Client: The target is a pyridoxamine 5'-phosphate oxidase N-terminal domain-containing protein from Endozoicomonas: MSNKTSASELLRENPYCVLSTCHANSPWITPLLYAYDEHWNLYWISSIKSHHSEFLSKNPNAVAIVYQEPDYGRETSALYIEGTVEICNDASSVMTALKHYSVRTESGFSNAPEDYLLDSPCRFYKLTTHKAQSLGEAQWDNNLLIDRRVEVEIP

The starting design is a minibinder of 94 residues: GKTPLAKKAFDILWQTFLEIDDKVHAGEADAEFFKEVVETFEDVKEEVAEKSDNPKENKHVFVTIRDLLELVKANTDEDDEEVLEAVEDLKAKL

This is the structural model for those sequences.
């Protein structure tokens, strides 16, 4: 039986993802504490001056990975998420993000929506997920065992 | 950095947002519900305007109400003229 962790379990069990951004042919990656909603959109807090936030202001396309290393008999599992990123620019979108974020962690953030709006240096960001893939079973190809990504249905 | 009055206002607005979100996702948000929501926002606005000495905190409360009124409008049927009028009337007072 496969010991792979499902996409839903990966999201539930792994509160950090790695976000990849790109601008002017230059890639950037950063780990983020994220929350997610029932459609696998991702939410996080960042300073608008962070390198990845500046990149996103120029190019909103991003990918993220939630990765779980093999450990004590468990197989490698990963969820790859692709989408577009926007700032949550009003109180209702910030409150939506806060609702999901408060489920993830009890500390290290403010519960006040105005701390992510107006003259604050920080914002909530939302990645709207357009495509998701998981790490499928490896397959033989020309005497080599090759890992494959398989598309998964976004809920 | 909030006064007790501003904290109370934001708590009410937060709880009202959660109720809007729950009702909308359940398909249970109707005109009667939205009328009650707008009344709640108006009560919050009036209490803050009457009792608060802090113009910056007042602005933040009023901006939050305005944004939540747009959420109500976005989820209100075009035929619910009474709700839509109440939304626009309160927005004009902010």
């Amino acid at each position: 039986m496969s010991n792979k962790t499902s996409a839903s379990e990966l999201l539930r069990e792994n509160p950090y993802c790695v976000l990849s951004t790109c601008h002017a042919n230059s890639p950037w990656i950063t780990p983020l504490l994220y929350a997610y909603d029932e459609h696998w959109n991702l939410y996080w807090i960042s300073s608008i001056k962070s390198h990845h936030s500046e990149f996103l202001s120029k190019n909103p396309n991003a990918v993220a990975i939630v990765y779980q290393e093999p450990d004590y008999g468990r197989e490698t599992s990963a969820l790859y998420i692709e989408g577009t990123v926007e700032i949550c620019n009003d109180a209702s979108s910030v409150m939506t993000a806060l609702k999901h974020y408060s489920v993830r962690t009890e500390s290290g953030f403010s519960n006040a929506p105005e701390d992510y709006l107006l003259d604050s240096p920080c914002r909530f960001y939302k990645l709207t997920t357009h495509k998701a893939q998981s790490l499928g079973e490896a397959q033989w190809d020309n005497n080599l065992l090759i890992d494959r990504r398989v598309e998964v249905e976004i809920p | 950095g909030k006064t007790p009055l501003a904290k109370k206002a934001f708590d009410i607005l937060w709880q009202t947002f959660l109720e809007i979100d729950d009702k909308v996702h359940a398909g249970e948000a109707d005109a009667e519900f939205f009328k009650e929501v707008v009344e709640t926002f108006e009560d919050v606005k009036e209490e803050v305007a009457e009792k608060s000495d802090n113009p910056k905190e007042n602005k933040h409360v009023f901006v939050t109400i305005r944004d939540l009124l747009e959420l109500v409008k976005a989820n209100t049927d075009e035929d619910d003229e009474e709700v839509l009028e109440a939304v626009e009337d309160l927005k004009a007072k902010l």

Where do the two meet?

Consultant: All the structures and binding effects we discuss are inferred by computation, not observed in experiments. The site centres on a target helix bearing Ala91, Ser92, Met95, Thr96, Leu98 and Lys99, beside a stretch running from Glu114 to Leu118.

On the binder's first helix, Trp14 rests against the target's Met95, Leu98 and Lys99, and Phe17 against Met95 and Thr96. Binder Leu18 touches Lys99, and Asp21 forms a salt bridge with it. The target's Glu114 meets the binder's Phe10 and pairs with its Lys2, in a loop.

On the binder's third helix, His60 lies against the target's Glu114 and Leu118, while Thr64, Asp67, Leu68 and Leu71 together cover the target's Asp90, Ala91, Ser92 and Met95.

Client: The first trial is F17H. Does it render the binder less effective at binding the target?

Consultant: Yes, it is predicted to be far less effective. Phe17 lays a nonpolar ring on the target's Met95 and Thr96, and with histidine there the binder cannot be placed reliably. The smaller, more polar ring is presumably a poor partner for methionine. The starting design stays.

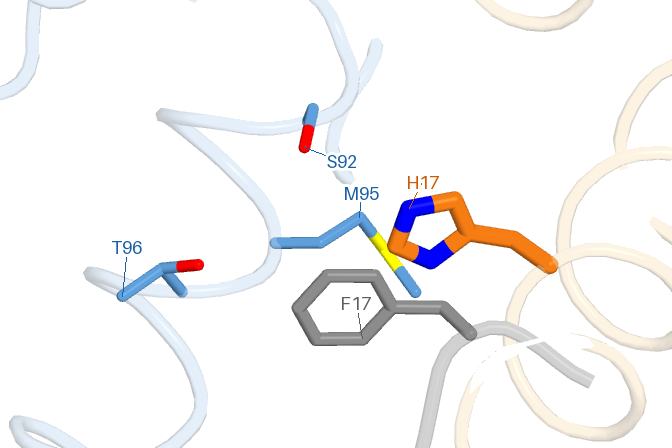
F17H, with the old side chain in gray, the new one in orange and the target's Ser92, Met95 and Thr96 in blue. Each close-up shows one of several predicted models, with close polar atoms joined by dashes; some don't hold up in repeat predictions, and the text doesn't count them.

Client: How would you describe the impact of D67P on binding?

Consultant: Strongly negative, by the prediction. Asp67 sits against the target's Asp90 and Ala91 and hydrogen bonds to the Ala91 backbone. The variant has no dependable bound arrangement. Proline lacks aspartate's hydrogen-bonding side chain and tends to distort helices, and either could be responsible. Asp67 is kept.

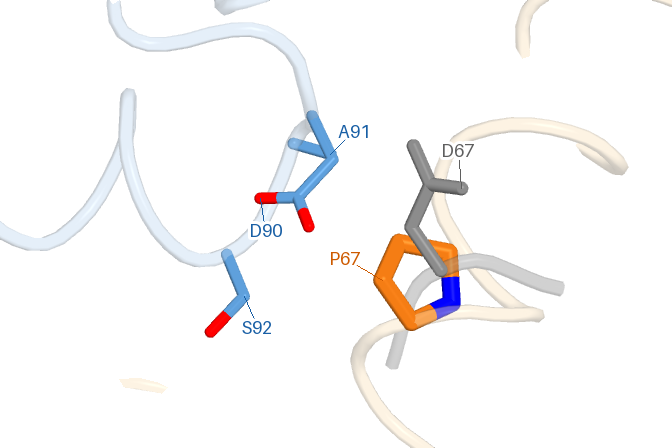
D67P beside the target's Asp90, Ala91 and Ser92.

Client: Does F10W reduce the binder's affinity for the target?

Consultant: No, it leaves the predicted affinity about as it is. Phe10 touches only the target's Glu114, whereas the larger tryptophan also reaches Met95 and Leu117. Elsewhere, binder Trp14 gains contact with Pro113 and Asp21 settles against Lys99, while binder His60 loses Glu114. Touching more of the target brings no clear benefit here, and the mutation is not carried forward.

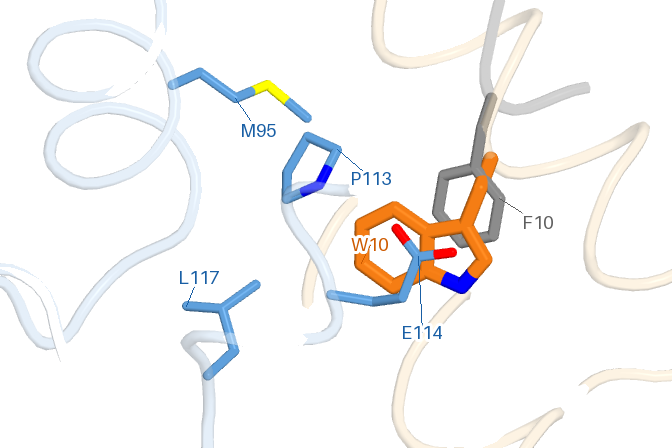
F10W with the target's Met95, Pro113, Glu114 and Leu117.

Client: Does L71F make the binder less effective?

Consultant: No, it is predicted to bind more effectively, and this becomes the best design so far. Both leucine and phenylalanine at this third-helix position lie against the target's Ser92. A broad ring may cover that small residue more fully, though the unchanged partner leaves the reason open.

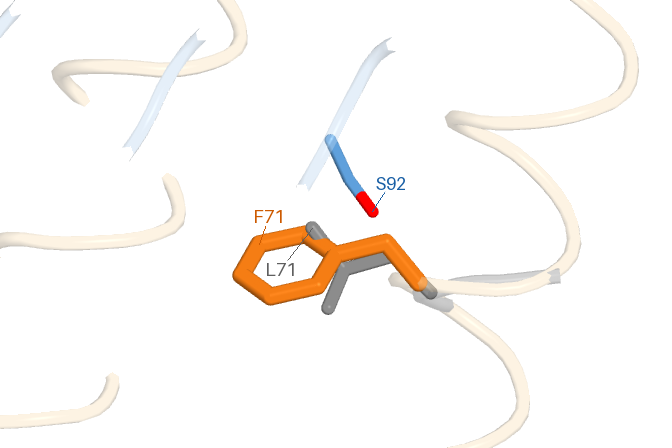
L71F next to the target's Ser92.

Client: With L71F in place, what is the impact of D67H?

Consultant: Most likely very negative, as computed. No trustworthy complex emerges, so there are no new contacts to inspect. Aspartate is short and negatively charged, which suits accepting a backbone hydrogen bond at the start of a helix, where the target's Ala91 sits. The bulkier histidine probably cannot reproduce that fit, and it is dropped.

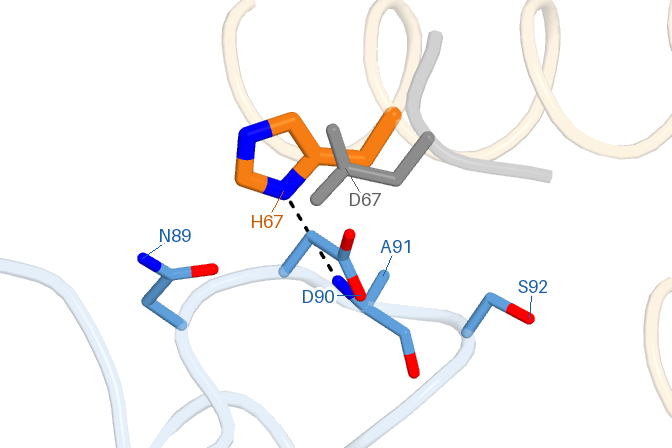
D67H with the target's Asn89, Asp90, Ala91 and Ser92.

Client: Does L68K reduce affinity?

Consultant: Yes, it greatly reduces the predicted affinity. Leu68, on the third helix, nestles against the target's Ser92 and Met95. With lysine, the binder's position becomes uncertain. I infer that a charged group is costly in a spot partly shielded from water. Leucine stays.

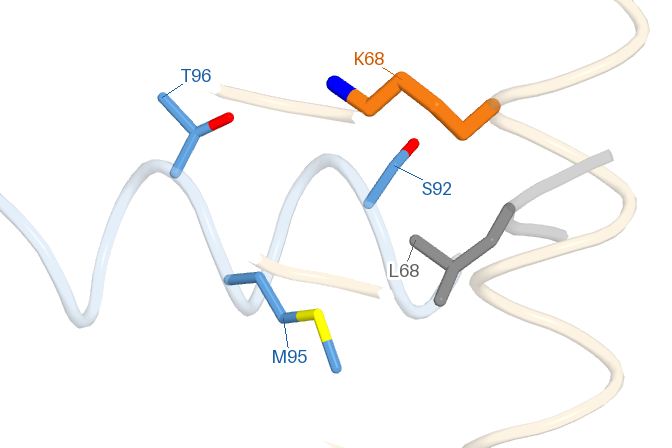
L68K laid onto the earlier design's pose, with the target's Ser92, Met95 and Thr96.

Client: The next trial is D67P again, now alongside L71F. Is that binder less effective?

Consultant: Yes, predicted binding is far poorer than for the best design so far. Once more, trading away the aspartate that holds the target's Ala91 backbone leaves no convincing docked structure. Phe71 evidently does not compensate, so Asp67 remains.

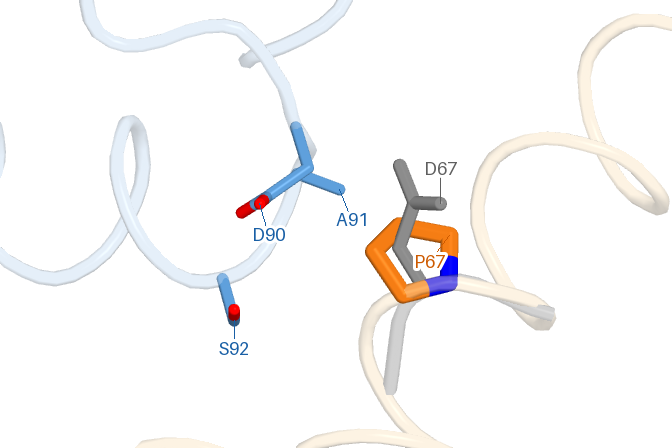
D67P laid onto the earlier design's pose, with the target's Asp90, Ala91 and Ser92.

Client: How would you describe the impact of L68D?

Consultant: Sharply negative in the prediction, so it is discarded. Leucine's contacts with the target's Ser92 and Met95 give way to a complex too uncertain to read. Since both charges fare badly here, the likely problem is the loss of a well-fitting nonpolar side chain.

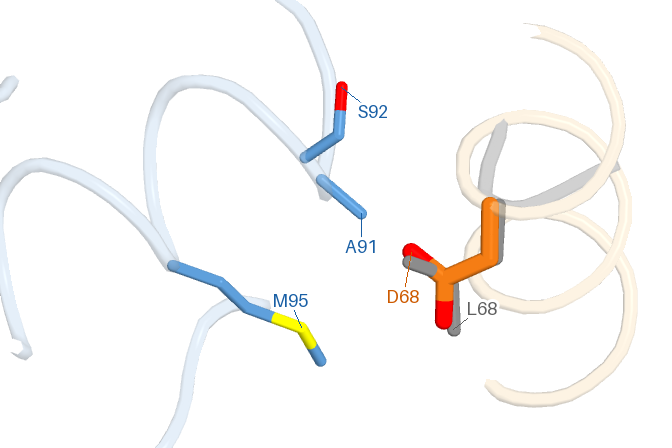
L68D laid onto the earlier design's pose, with the target's Ala91, Ser92 and Met95.

Client: Does F17M lower the binder's affinity?

Consultant: Yes, it is expected to lower it a great deal. In the best design so far, Phe17 spans the target's Ser92, Met95 and Thr96. Methionine keeps the first two but misses Thr96, and the binder shifts. Its Trp14 leaves Leu98 for Ala91 and Glu114, hydrogen bonding to the latter. The target's Lys99 loses both its contact with Leu18 and its salt bridge with Asp21. Being nonpolar seems insufficient at position 17, where a rigid, flat ring may help seat the whole helix. Phe17 is retained.

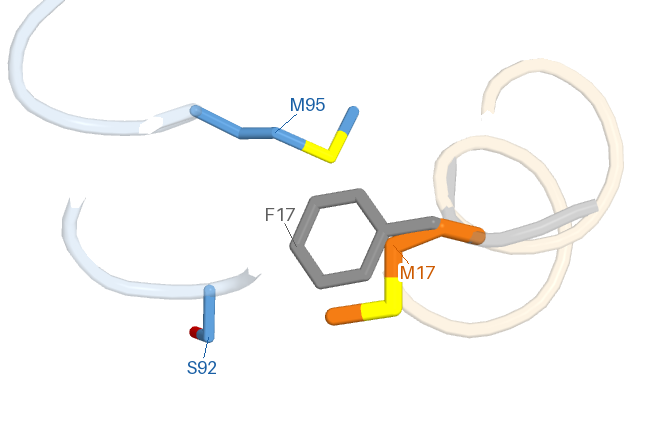
F17M, with the old binder laid onto the new pose, near the target's Ser92 and Met95.

Client: Does L18R render the binder less effective?

Consultant: No, more effective, according to the prediction. Leu18, on the first helix, leans on the target's Lys99, whereas arginine only grazes it, so the contacts do not explain the gain. Arginine favors helices and tolerates water well, which may suit the rim of the interface. The best design so far now carries L18R/L71F.

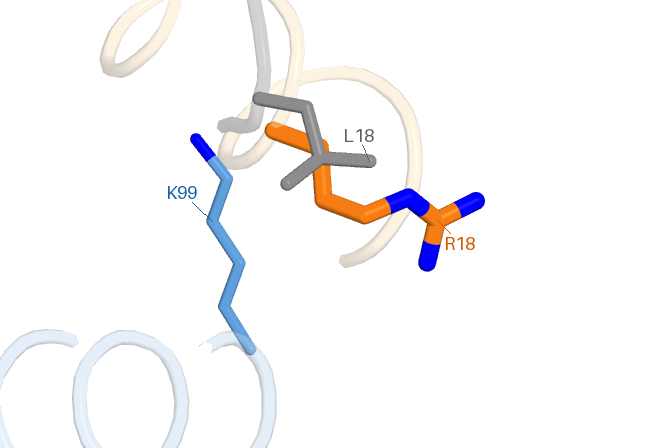
L18R beside the target's Lys99.

Client: What impact does T64I have on binding?

Consultant: A positive one, as modelled. Thr64, on the third helix, touches the target's Ala91. Isoleucine keeps that contact and also reaches Leu117. It branches as threonine does but replaces the hydroxyl with a larger hydrocarbon group, plausibly bridging these two nonpolar target residues. The best design so far becomes L18R/T64I/L71F.

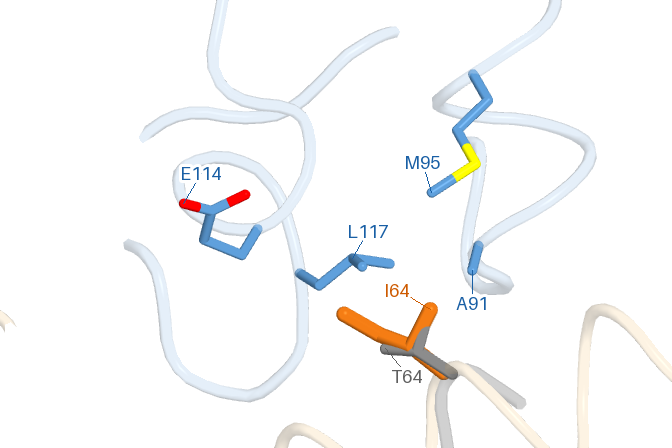
T64I among the target's Ala91, Met95, Glu114 and Leu117.

Client: Does R18G reduce affinity for the target?

Consultant: Yes, the computed affinity falls steeply. Arg18 hardly meets the target's Lys99, and glycine makes no lasting contact. Elsewhere, binder Trp14 loses a hydrogen bond that it makes to the target's Asn111 backbone in the best design so far. Binder Asp67 also ceases to sit near the like charge of Asp90, but any relief is outweighed. Leucine and arginine both support a helix, whereas flexible glycine may loosen the one carrying Trp14. Arg18 stays.

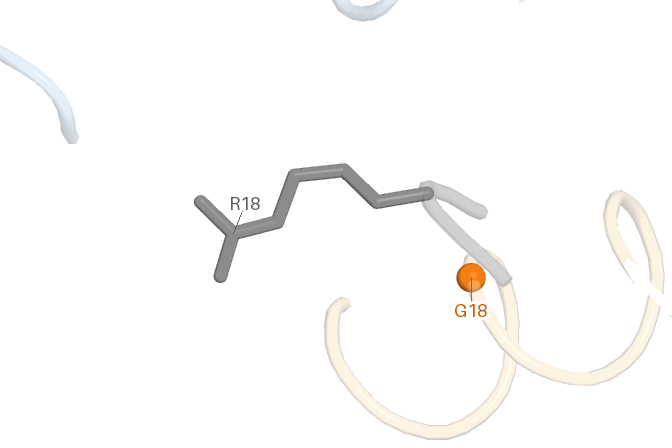
R18G, with no target residue close enough to be drawn.

Client: Does L68F leave the binder less effective?

Consultant: Yes, much less effective in the prediction. Phenylalanine touches the target's Ala91 in place of leucine's partners, Ser92 and Met95. Binder Trp14 gains a hydrogen bond to Glu114 but comes away from Leu98 and Lys99, and binder Lys2 loses a salt bridge with Asp115. Together with the charged variants, this suggests that position 68 depends on shape as well as nonpolar character. Leu68 is kept.

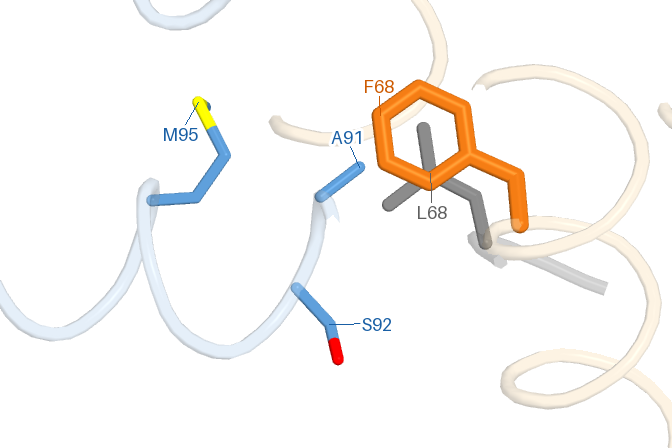
L68F with the target's Ala91, Ser92 and Met95.

Client: How would you describe the impact of F71A?

Consultant: Heavily negative for predicted binding. Phe71 covers the target's Ser92, but alanine has no consistent partner, and the binder moves. Its Trp14 gives up Leu98, Lys99 and the Asn111 backbone, instead touching Ala91 and Glu114 and hydrogen bonding to Glu114. Across alanine, leucine and phenylalanine, more bulk appears to brace this end of the interface better. Phe71 stays.

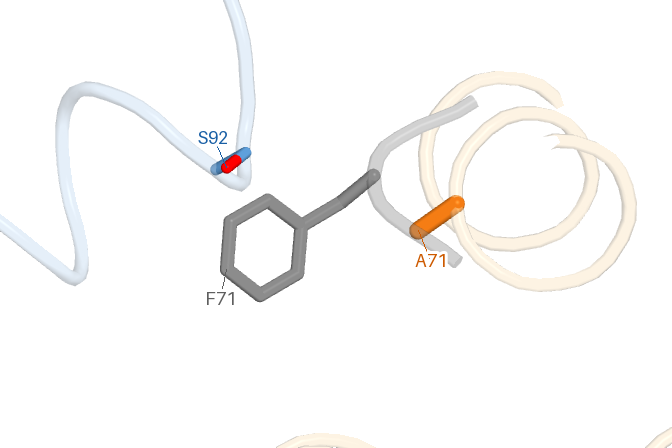
F71A next to the target's Ser92.

Client: Does F17W reduce the binder's affinity?

Consultant: Yes, a large reduction is predicted. Tryptophan keeps phenylalanine's contacts with the target's Ser92, Met95 and Thr96, and adds a hydrogen bond to Ser92. However, binder Trp14 loses Lys99 and its bond to the Asn111 backbone, and binder His25 loses a hydrogen bond to the target's Glu38. The larger ring seems to fit at its neighbours' expense, and it is not adopted.

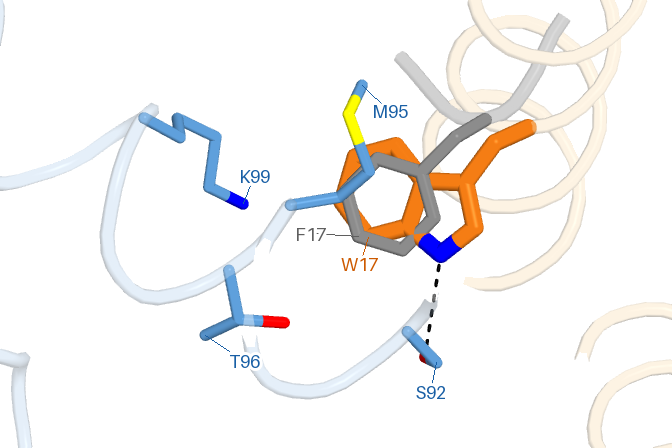
F17W with the target's Ser92, Met95, Thr96 and Lys99.

Client: Which design is best overall?

Consultant: L18R/T64I/L71F, which is predicted to bind far better than the starting design and has a confidently modelled interface. Its sequence is: GKTPLAKKAFDILWQTFREIDDKVHAGEADAEFFKEVVETFEDVKEEVAEKSDNPKENKHVFVIIRDLLEFVKANTDEDDEEVLEAVEDLKAKL

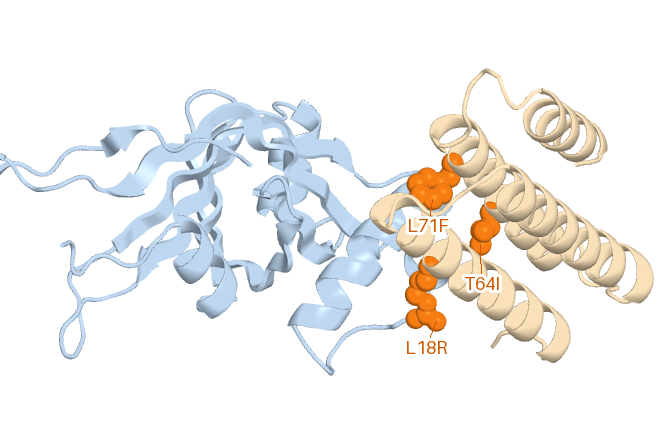
The whole final complex, with the target in pale blue, the binder in pale orange and the L18R/T64I/L71F side chains as orange spheres.

Client: What does this target want from a binder?

Consultant: The predictions favor closely fitted nonpolar side chains around the target's Met95: the binder's Trp14, Phe17 and Leu68. Position 17 prefers phenylalanine to histidine, methionine or tryptophan, and position 68 prefers leucine to a charge or a phenyl ring. Trp14 is never mutated, but several poor variants disturb its contacts with the target's Leu98, Lys99 or Asn111, which suggests it is an anchor.

Beside that core, they favor phenylalanine at 71 over the target's Ser92, isoleucine at 64 between Ala91 and Leu117, and aspartate at 67 to hydrogen bond to the Ala91 backbone, despite the nearby Asp90. Position 18 does best with arginine, polar and helix-friendly, while enlarging Phe10 to tryptophan offers little.

At the rim, binder Lys2 pairs with Glu114 and Asp115, binder Asp21 and Asp22 pair with Lys99, His25 bonds to the target's Glu38, and His60 rests on the target's Glu114 and Leu118, though no trial tests these directly.

The predictions argue against proline or glycine at the helical positions tried, against charge at 68, and against gaining a local contact at the cost of pulling Trp14 away from the target's Leu98 and Lys99.